Our target is a BrnT family toxin, or possibly one domain of it: MELEWDETKRQWTLENRQLDFADVAFIDRASLVSEQDTRQDYGEVRFSSFAYLRGRLINFCWTPRAGGMRIFSMRKANDRERKKYQTR

Our starting binder is a nanobody, numbered sequentially along its chain: DVQLVESGGGLVQPGGSLRLSCAASESISGAPYMAWYRQGPGEQRELVAVIASSGKTDYADSVKGRFTISRDNAKNMVYLLMSNLRPEDTAVYYCNRDVWGPWGQGTQVTVSS

Predicted complex (target, then binder):
């Protein structure tokens, strides 16, 4: 599986959130929950997913690409999202 | 988990058409999307088409205007209608809802004169 991203966004996220887009390769796939991201009309199908990465529940937004996925954003889940995830 | 079984492949001449089917063993109504992928000889697997739960579709540039993804929720089926087929469309075609896998056996499409 290949991962793509905007390198400027990746560096910002790494510096400001201590999360690396490249670490999507290491998520706990058994914990993965995805839904379509409909917050905007992106001109393409996009998804918002939650999964554990090294014990922390994180969110990432992405779209399928020819060789895998393109990552647009990555962040820690907030308290409300963790509660929703636990009761799913 | 849902088991997905691909069918409908075959040998077809350039310019021809095929409809691939993907049968699910259980309801797929909870899936946020369904997708078709393909893998040609000696190539990496690539995304061909996506249909989101909203019904929104997206296609690889190489197949836009020639391929149509659809689904029939009553039958738990996903389809790929392929038109104006070209030799470069020759591949094993897979349906899936998880880019990480696991992958089924797929269905072979061969476009040759």
């Amino acid at each position: 599986m290949e991962l793509e991203w905007d390198e400027t966004k990746r560096q910002w996220t790494l510096e400001n959130r201590q999360l690396d887009f490249a670490d999507v390769a290491f998520i706990d796939r058994a914990s993965l929950v995805s839904e379509q991201d409909t917050r905007q009309d992106y001109g393409e199908v996009r998804f918002s997913s939650f999964a554990y990465l090294r014990g922390r529940l994180i969110n990432f937004c992405w779209t399928p690409r020819a060789g895998g996925m393109r990552i647009f954003s990555m962040r820690k889940a907030n308290d409300r999202e963790r509660k929703k995830y636990q009761t799913r | 988990d849902v088991q997905l079984v691909e069918s409908g492949g075959g040998l077809v001449q350039p310019g021809g058409s095929l409809r691939l089917s993907c049968a699910a063993s259980e309801s797929i109504s909870g899936a946020p999307y369904m997708a078709w992928y393909r893998q040609g000889p000696g190539e990496q697997r690539e995304l061909v088409a996506v249909i989101a739960s909203s019904g929104k579709t997206d296609y690889a540039d190489s197949v836009k205007g020639r391929f149509t993804i659809s689904r029939d929720n009553a039958k738990n089926m996903v389809y790929l209608l392929m038109s104006n087929l070209r030799p470069e469309d020759t591949a094993v075609y897979y349906c899936n809802r998880d880019v990480w896998g696991p992958w089924g056996q797929g269905t072979q499409v061969t476009v040759s004169s």

Every structure and binding effect here is a prediction, and none has been measured.

We begin with four substitutions in the nanobody: Pro32 to Ala and Tyr33 to Thr in CDR1, Ala52 to Leu and Ser53 to Thr in CDR2. With these in place, the binder is predicted to underperform the starting design, our baseline, and its position on the toxin becomes uncertain. In the baseline, Pro32 and Tyr33 both rest against the toxin's Phe47, Ala52 touches its Gln36, and Ser53 has no steady partner. Removing two rings from around Phe47 may be costly, but we can't separate the four effects. We keep the starting design.

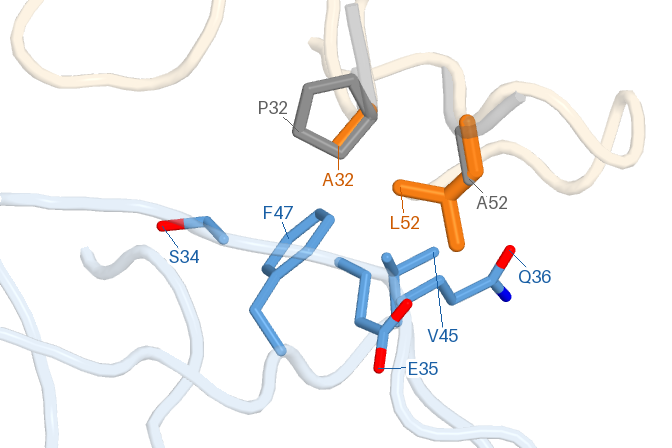
Pro32 to Ala and Ala52 to Leu, overlaid on the starting pose near the toxin's Gln36, Val45 and Phe47, with old side chains gray, new ones orange and toxin residues blue. Here and below, any dashes link polar atoms that lie close in one sampled model; the text counts only contacts that most of the models share.

Next come Tyr33 to Phe, Ala52 to His, Lys56 to Arg in CDR2 and Trp100 to Tyr in CDR3. For this variant, we'd expect binding to be stronger than the baseline's. The nanobody shifts on the toxin. Phe33 keeps Phe47 and exchanges Trp62 for Pro64. His52 leaves Gln36 to lie against Val45 and Pro64, hydrogen bonding to the backbone of both. Arg56 forms a salt bridge with Glu44 in place of the lysine's with Asp41, though it sits near the toxin's positive Arg65. Tyr100 keeps Arg29, Leu32 and Met69 but gives up Met1 and Ile27.

Elsewhere, the binder's Ser54 loses its hydrogen bond to Gln36, and its framework Leu47 gains a backbone hydrogen bond with Gly67. Histidine is a flat ring that can both pack and hydrogen bond, which plausibly helps, but the credit belongs to the group. All four substitutions enter the baseline.

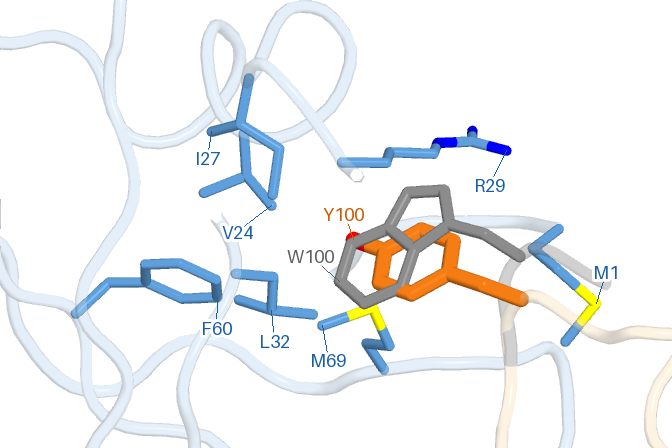
Trp100 to Tyr, with the toxin's Met1, Ile27, Arg29, Leu32 and Met69.

Now take Asp58 to Tyr in CDR2, with Val99 to Ile in CDR3. This variant behaves in the model as a badly compromised binder, without a dependable placement. Asp58 normally accepts a hydrogen bond from the backbone of the toxin's Ala66, while Val99 nestles against Trp62 and Met69. A bulky tyrosine may be unable to reproduce that bond, although this pair alone can't tell us which substitution matters. Neither is kept.

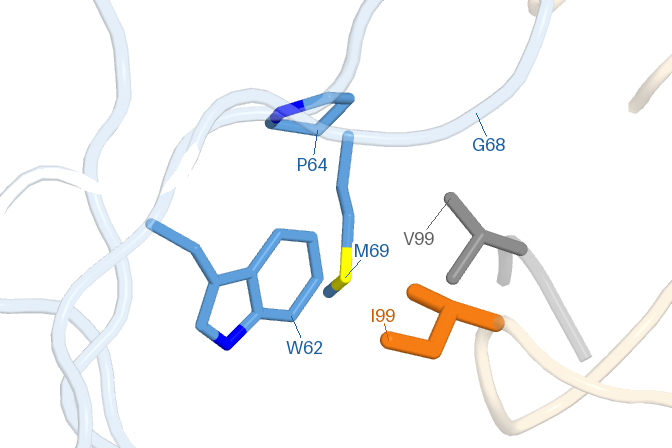
Val99 to Ile, beside the toxin's Trp62, Pro64 and Met69.

Changing the binder's Tyr100 to Lys should make binding much weaker. The tyrosine ring lies against the toxin's Leu32, Met69 and helical Arg29, and with lysine no clear binding mode emerges. We lose a broad, flat surface and bring a positive charge toward an arginine, and either could account for the result. Tyr100 stays.

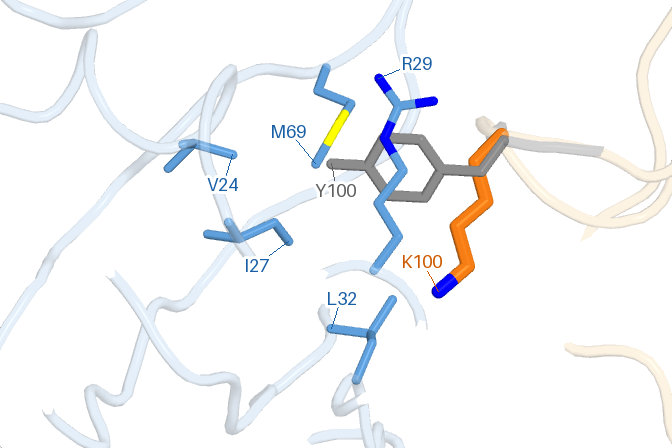
Tyr100 to Lys, overlaid on the baseline pose near the toxin's Arg29, Leu32 and Met69.

With His52 to Tyr, Ser54 to Ile, Asp58 to Ser and Val99 to Ile in place, the binder is predicted to fall far below the baseline. Its docking is too uncertain to give us new contacts. Ser54 only grazes the toxin's Gly43 and Glu44, and Val99 sits by Trp62 and Met69, but His52 and Asp58 both hydrogen bond to the toxin's backbone. Such bonds depend on reach and angle, so altering both residues may be the trouble. We carry none of these forward.

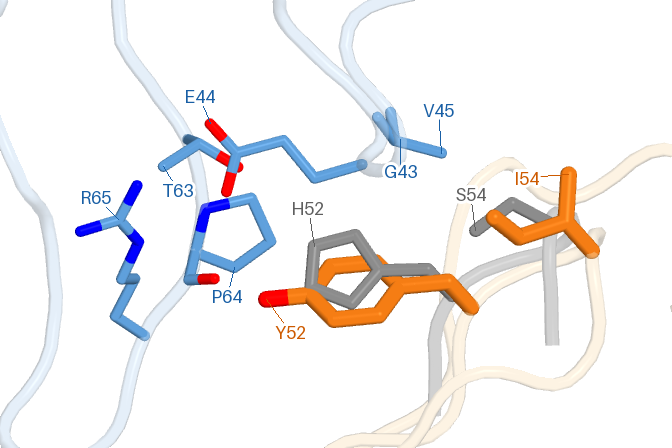
His52 to Tyr and Ser54 to Ile, overlaid on the baseline pose near the toxin's Gly43, Glu44, Val45 and Pro64.

For the Pro32 to Asp variant, we'd expect binding to be far weaker than the baseline's. The binder's proline meets the toxin's Gln36, Val45 and Phe47, a largely nonpolar patch, and the aspartate version has no convincing fit. A carboxylate is costly to strip of water, and losing proline may also loosen CDR1. We keep Pro32.

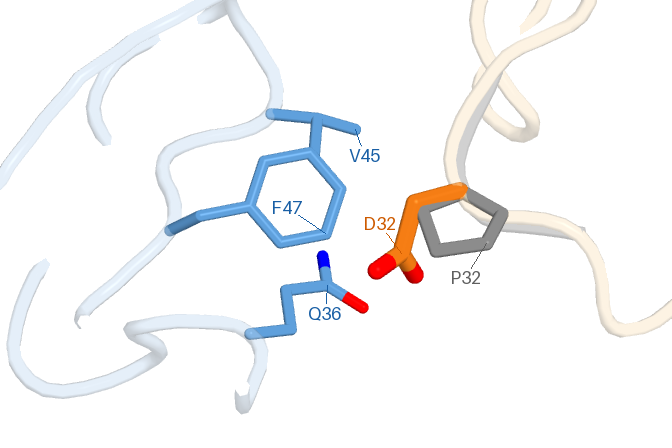
Pro32 to Asp, overlaid on the baseline pose by the toxin's Gln36, Val45 and Phe47.

Pair Pro32 to Val with Ser54 to Leu, and the variant is modelled as a severely compromised binder, again with no settled position. Valine is nonpolar and about proline's size, so it might seem suited to the toxin's Val45 and Phe47, but it lacks the ring that restrains the backbone. Leucine, meanwhile, adds greasy bulk near Gly43 and the charged Glu44. Either could be responsible, and the baseline stands.

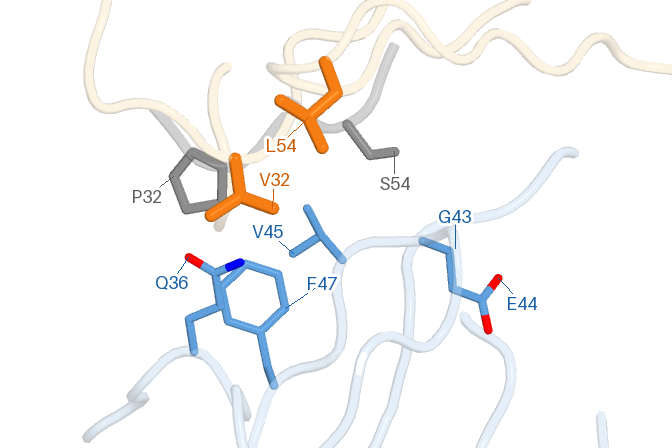
Pro32 to Val and Ser54 to Leu, overlaid on the baseline pose with the toxin's Gly43, Glu44, Val45 and Phe47.

Adding Arg56 to Thr and Val99 to Ile to the binder should make binding tighter. Thr56 gives up the salt bridge with the toxin's Glu44 and hydrogen bonds to the backbone of Gly43, and a positive charge is removed from beside Arg65. Ile99 keeps Trp62 and Met69 and, being one carbon larger, also reaches Met1. We can't divide the gain between them, but it suggests that the earlier losses involving Ile99 came from its companion substitutions. Both join the baseline.

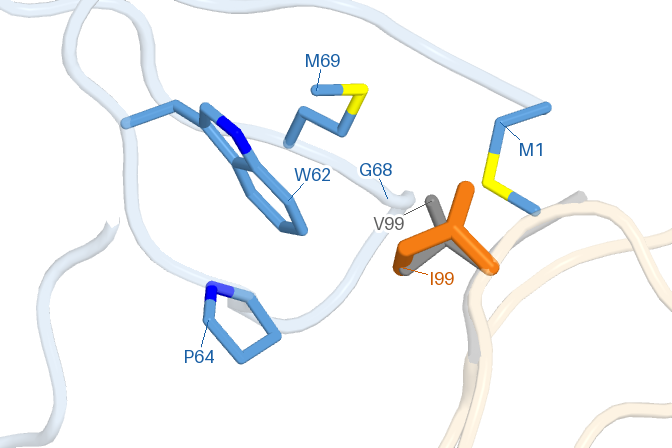
Val99 to Ile, with the toxin's Met1, Trp62 and Met69.

In CDR1, we now have Gly30 to Ser and Phe33 to Tyr. With these in place, the binder is predicted to underperform the baseline. Position 30 has no lasting contact before or after, and Tyr33 touches the toxin's Phe47 and Pro64 just as phenylalanine does. The binder's Ile99 loses Trp62, while its Trp103 picks up Met1. These contacts don't really explain the decline, which could come from the added hydroxyl at 33 or from losing glycine's flexibility. We keep Gly30 and Phe33.

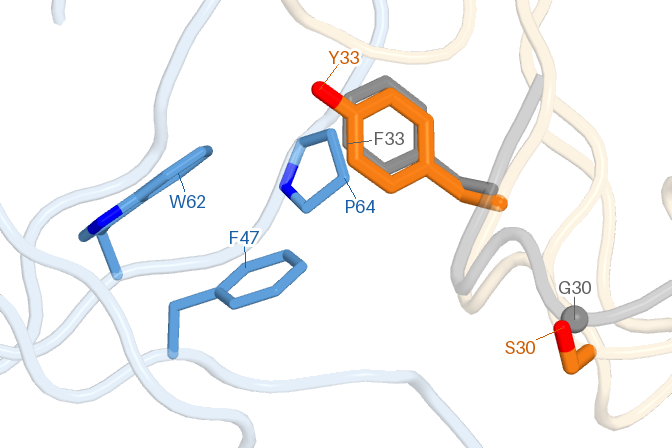
Phe33 to Tyr and Gly30 to Ser, with the toxin's Phe47, Trp62 and Pro64.

For the Phe33 to Met variant, we'd expect binding to be much weaker than the baseline's. The binder's phenylalanine contacts two rings on the toxin's strands, Phe47 and Pro64, whereas the methionine variant can't be placed reliably. Since both side chains are hydrophobic, we can infer that a rigid aromatic face matters here. Phe33 remains.

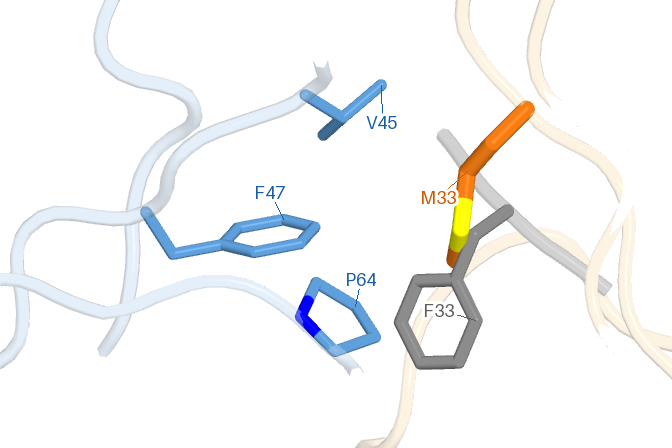
Phe33 to Met, near the toxin's Val45, Phe47 and Pro64.

The Pro32 to Asn variant behaves in the prediction as a heavily compromised binder. The proline's contacts with the toxin's Val45 and Phe47 give way to an ill-defined complex. Asparagine is neutral, so charge alone is unlikely to explain what we saw with aspartate. Proline's compact nonpolar surface and its hold on the loop look like the better explanation, and it stays.

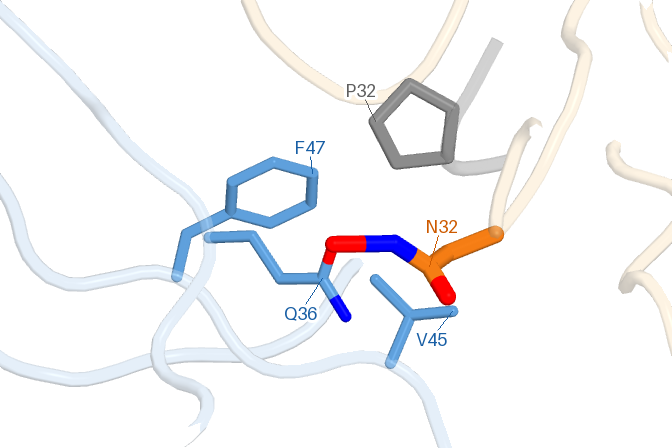
Pro32 to Asn, facing the toxin's Gln36, Val45 and Phe47.

Changing the binder's His52 to Asn should weaken binding sharply. In the baseline, the histidine lies against the toxin's Glu44, Val45 and Pro64, with hydrogen bonds to the backbone of the last two. With asparagine, we get no trustworthy arrangement. An amide can hydrogen bond too, but it is shorter and has no ring, so it probably can't span and fill the same space. We retain His52.

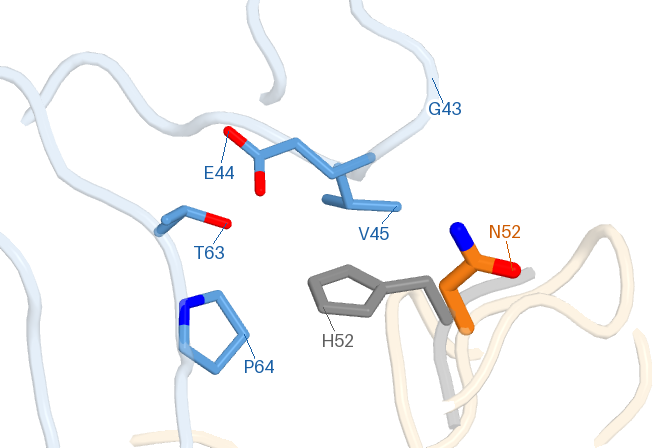
His52 to Asn, overlaid on the baseline pose among the toxin's Glu44, Val45 and Pro64.

With Tyr59 to Leu in CDR2 and Ile99 to Asp in place, the binder is predicted to do far worse than the baseline, and its orientation is unresolved. Tyr59 only brushes the toxin's Ala66, while Ile99 sits against Met1, Trp62 and Met69. Putting a charge among those nonpolar side chains is the likelier cause, though we haven't isolated it. Both substitutions are dropped.

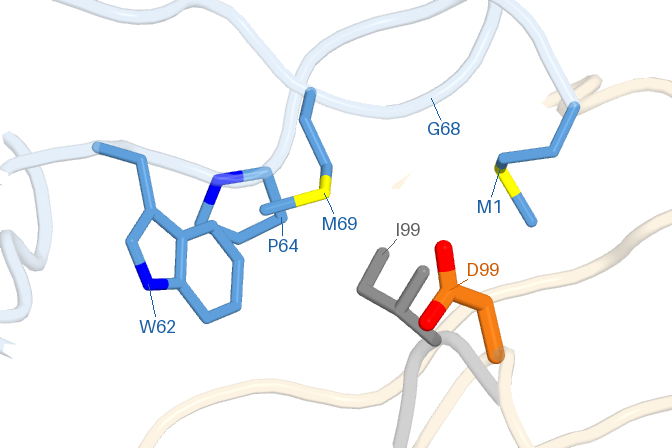
Ile99 to Asp, overlaid on the baseline pose by the toxin's Met1, Trp62 and Met69.

For Ile99 to Tyr on its own, we'd expect binding to be far weaker than the baseline's. The variant finds no well-defined seat on the toxin. The space by Met1, Trp62 and Met69 accommodates valine and isoleucine, both compact and branched close to the backbone, so a long ring with a polar tip is probably the wrong size and shape. Ile99 stays.

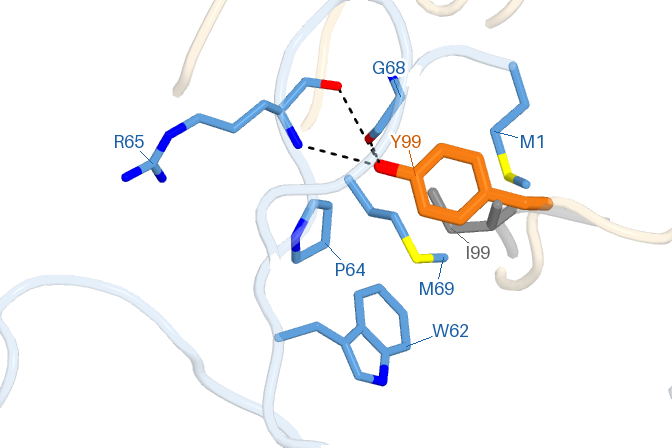
Ile99 to Tyr, with the toxin's Met1, Trp62, Pro64 and Met69.

Now combine Pro32 to Met, Phe33 to Ser, Tyr59 to Arg and Ile99 to Leu. This variant comes out of the model as a greatly compromised binder, with no credible placement. It replaces both CDR1 residues that meet the toxin's Phe47, and each position has already proved sensitive by itself. That could be enough, so we learn little about arginine near Ala66 or leucine near Trp62. The baseline is unchanged.

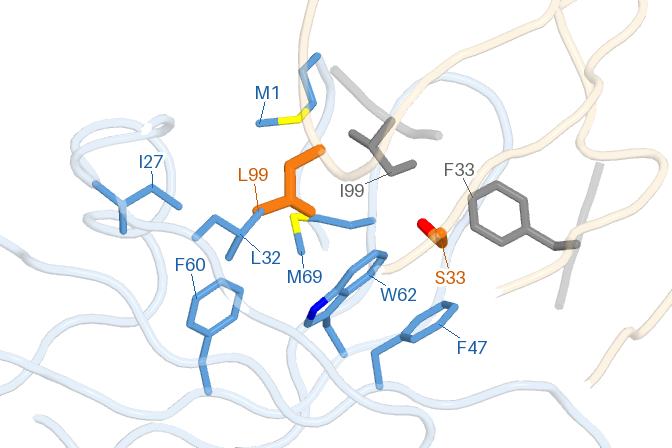
Ile99 to Leu and Phe33 to Ser, with the toxin's Met1, Phe47, Trp62 and Met69.

Adding His52 to Val, Tyr59 to Glu, Ile99 to Arg and Tyr100 to Trp should make binding much weaker. We can't say where this variant sits. Valine's side chain cannot make histidine's hydrogen bonds to the toxin's Val45 and Pro64, and arginine brings length and charge to the nonpolar site by Trp62. Tryptophan did contact Arg29 and Leu32 in the starting design, so we shouldn't blame it, or the peripheral Glu59, on this evidence. None is adopted.

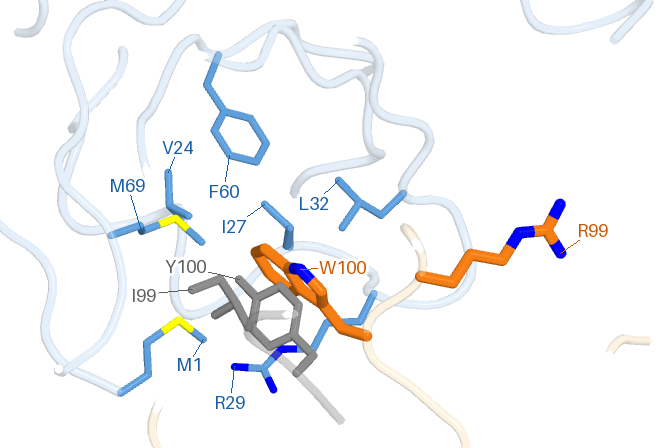
Tyr100 to Trp and Ile99 to Arg, near the toxin's Met1, Ile27, Arg29, Leu32 and Met69.

With Ser54 to Thr in place, the binder is predicted to outperform the baseline. By now the binder's Ser54 hydrogen bonds to the backbone of the toxin's Gly43. Threonine preserves that bond and also fits against Gly43 and Glu44. The likely benefit is an extra methyl group with the hydroxyl intact, whereas the isoleucine and leucine seen here in weaker combinations have no hydroxyl. We carry Thr54 forward.

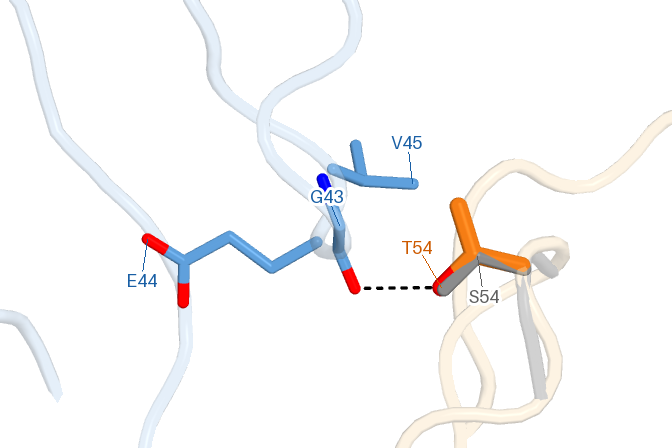
Ser54 to Thr, beside the toxin's Gly43, Glu44 and Val45.

That gives us the best design overall, carrying Tyr33 to Phe, Ala52 to His, Ser54 to Thr, Lys56 to Thr, Val99 to Ile and Trp100 to Tyr. It is predicted to bind far better than the starting nanobody, though we have only moderate confidence in its modelled interface.

Here is its sequence: DVQLVESGGGLVQPGGSLRLSCAASESISGAPFMAWYRQGPGEQRELVAVIHSTGTTDYADSVKGRFTISRDNAKNMVYLLMSNLRPEDTAVYYCNRDIYGPWGQGTQVTVSS

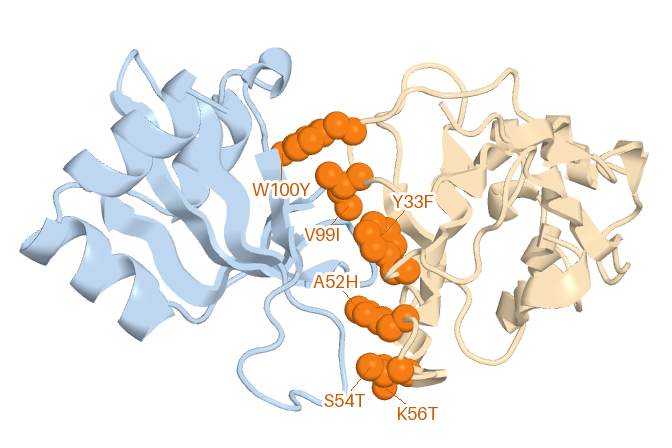
The final complex, with the toxin pale blue, the nanobody pale orange and the side chains that differ from the start as orange spheres.

So what does this toxin want from a binder? The predictions favor closely fitted rings and nonpolar side chains in CDR1 and CDR3. That means proline at 32 against the toxin's Val45 and Phe47, phenylalanine at 33 against Phe47 and Pro64, a compact branched residue such as isoleucine at 99 against Met1, Trp62 and Met69, and an aromatic such as tyrosine at 100 against Ile27, Arg29 and Leu32.

In CDR2, they favor hydrogen bonds to the toxin's backbone: histidine at 52 for Val45 and Pro64, threonines at 54 and 56 for Gly43, and aspartate at 58 for Ala66, although 56 and 58 are never varied alone. The binder's unchanged Val50 adds contact with Pro64 and Arg65, and its framework contributes Leu47 at Gly67, with Tyr37 and Arg45 at Met1.

The predictions argue against replacing Pro32 or His52, removing the ring at 33, putting a bulky aromatic or, probably, a charge at 99, and placing lysine at 100. On this surface, they favor small additions that keep the existing contacts intact.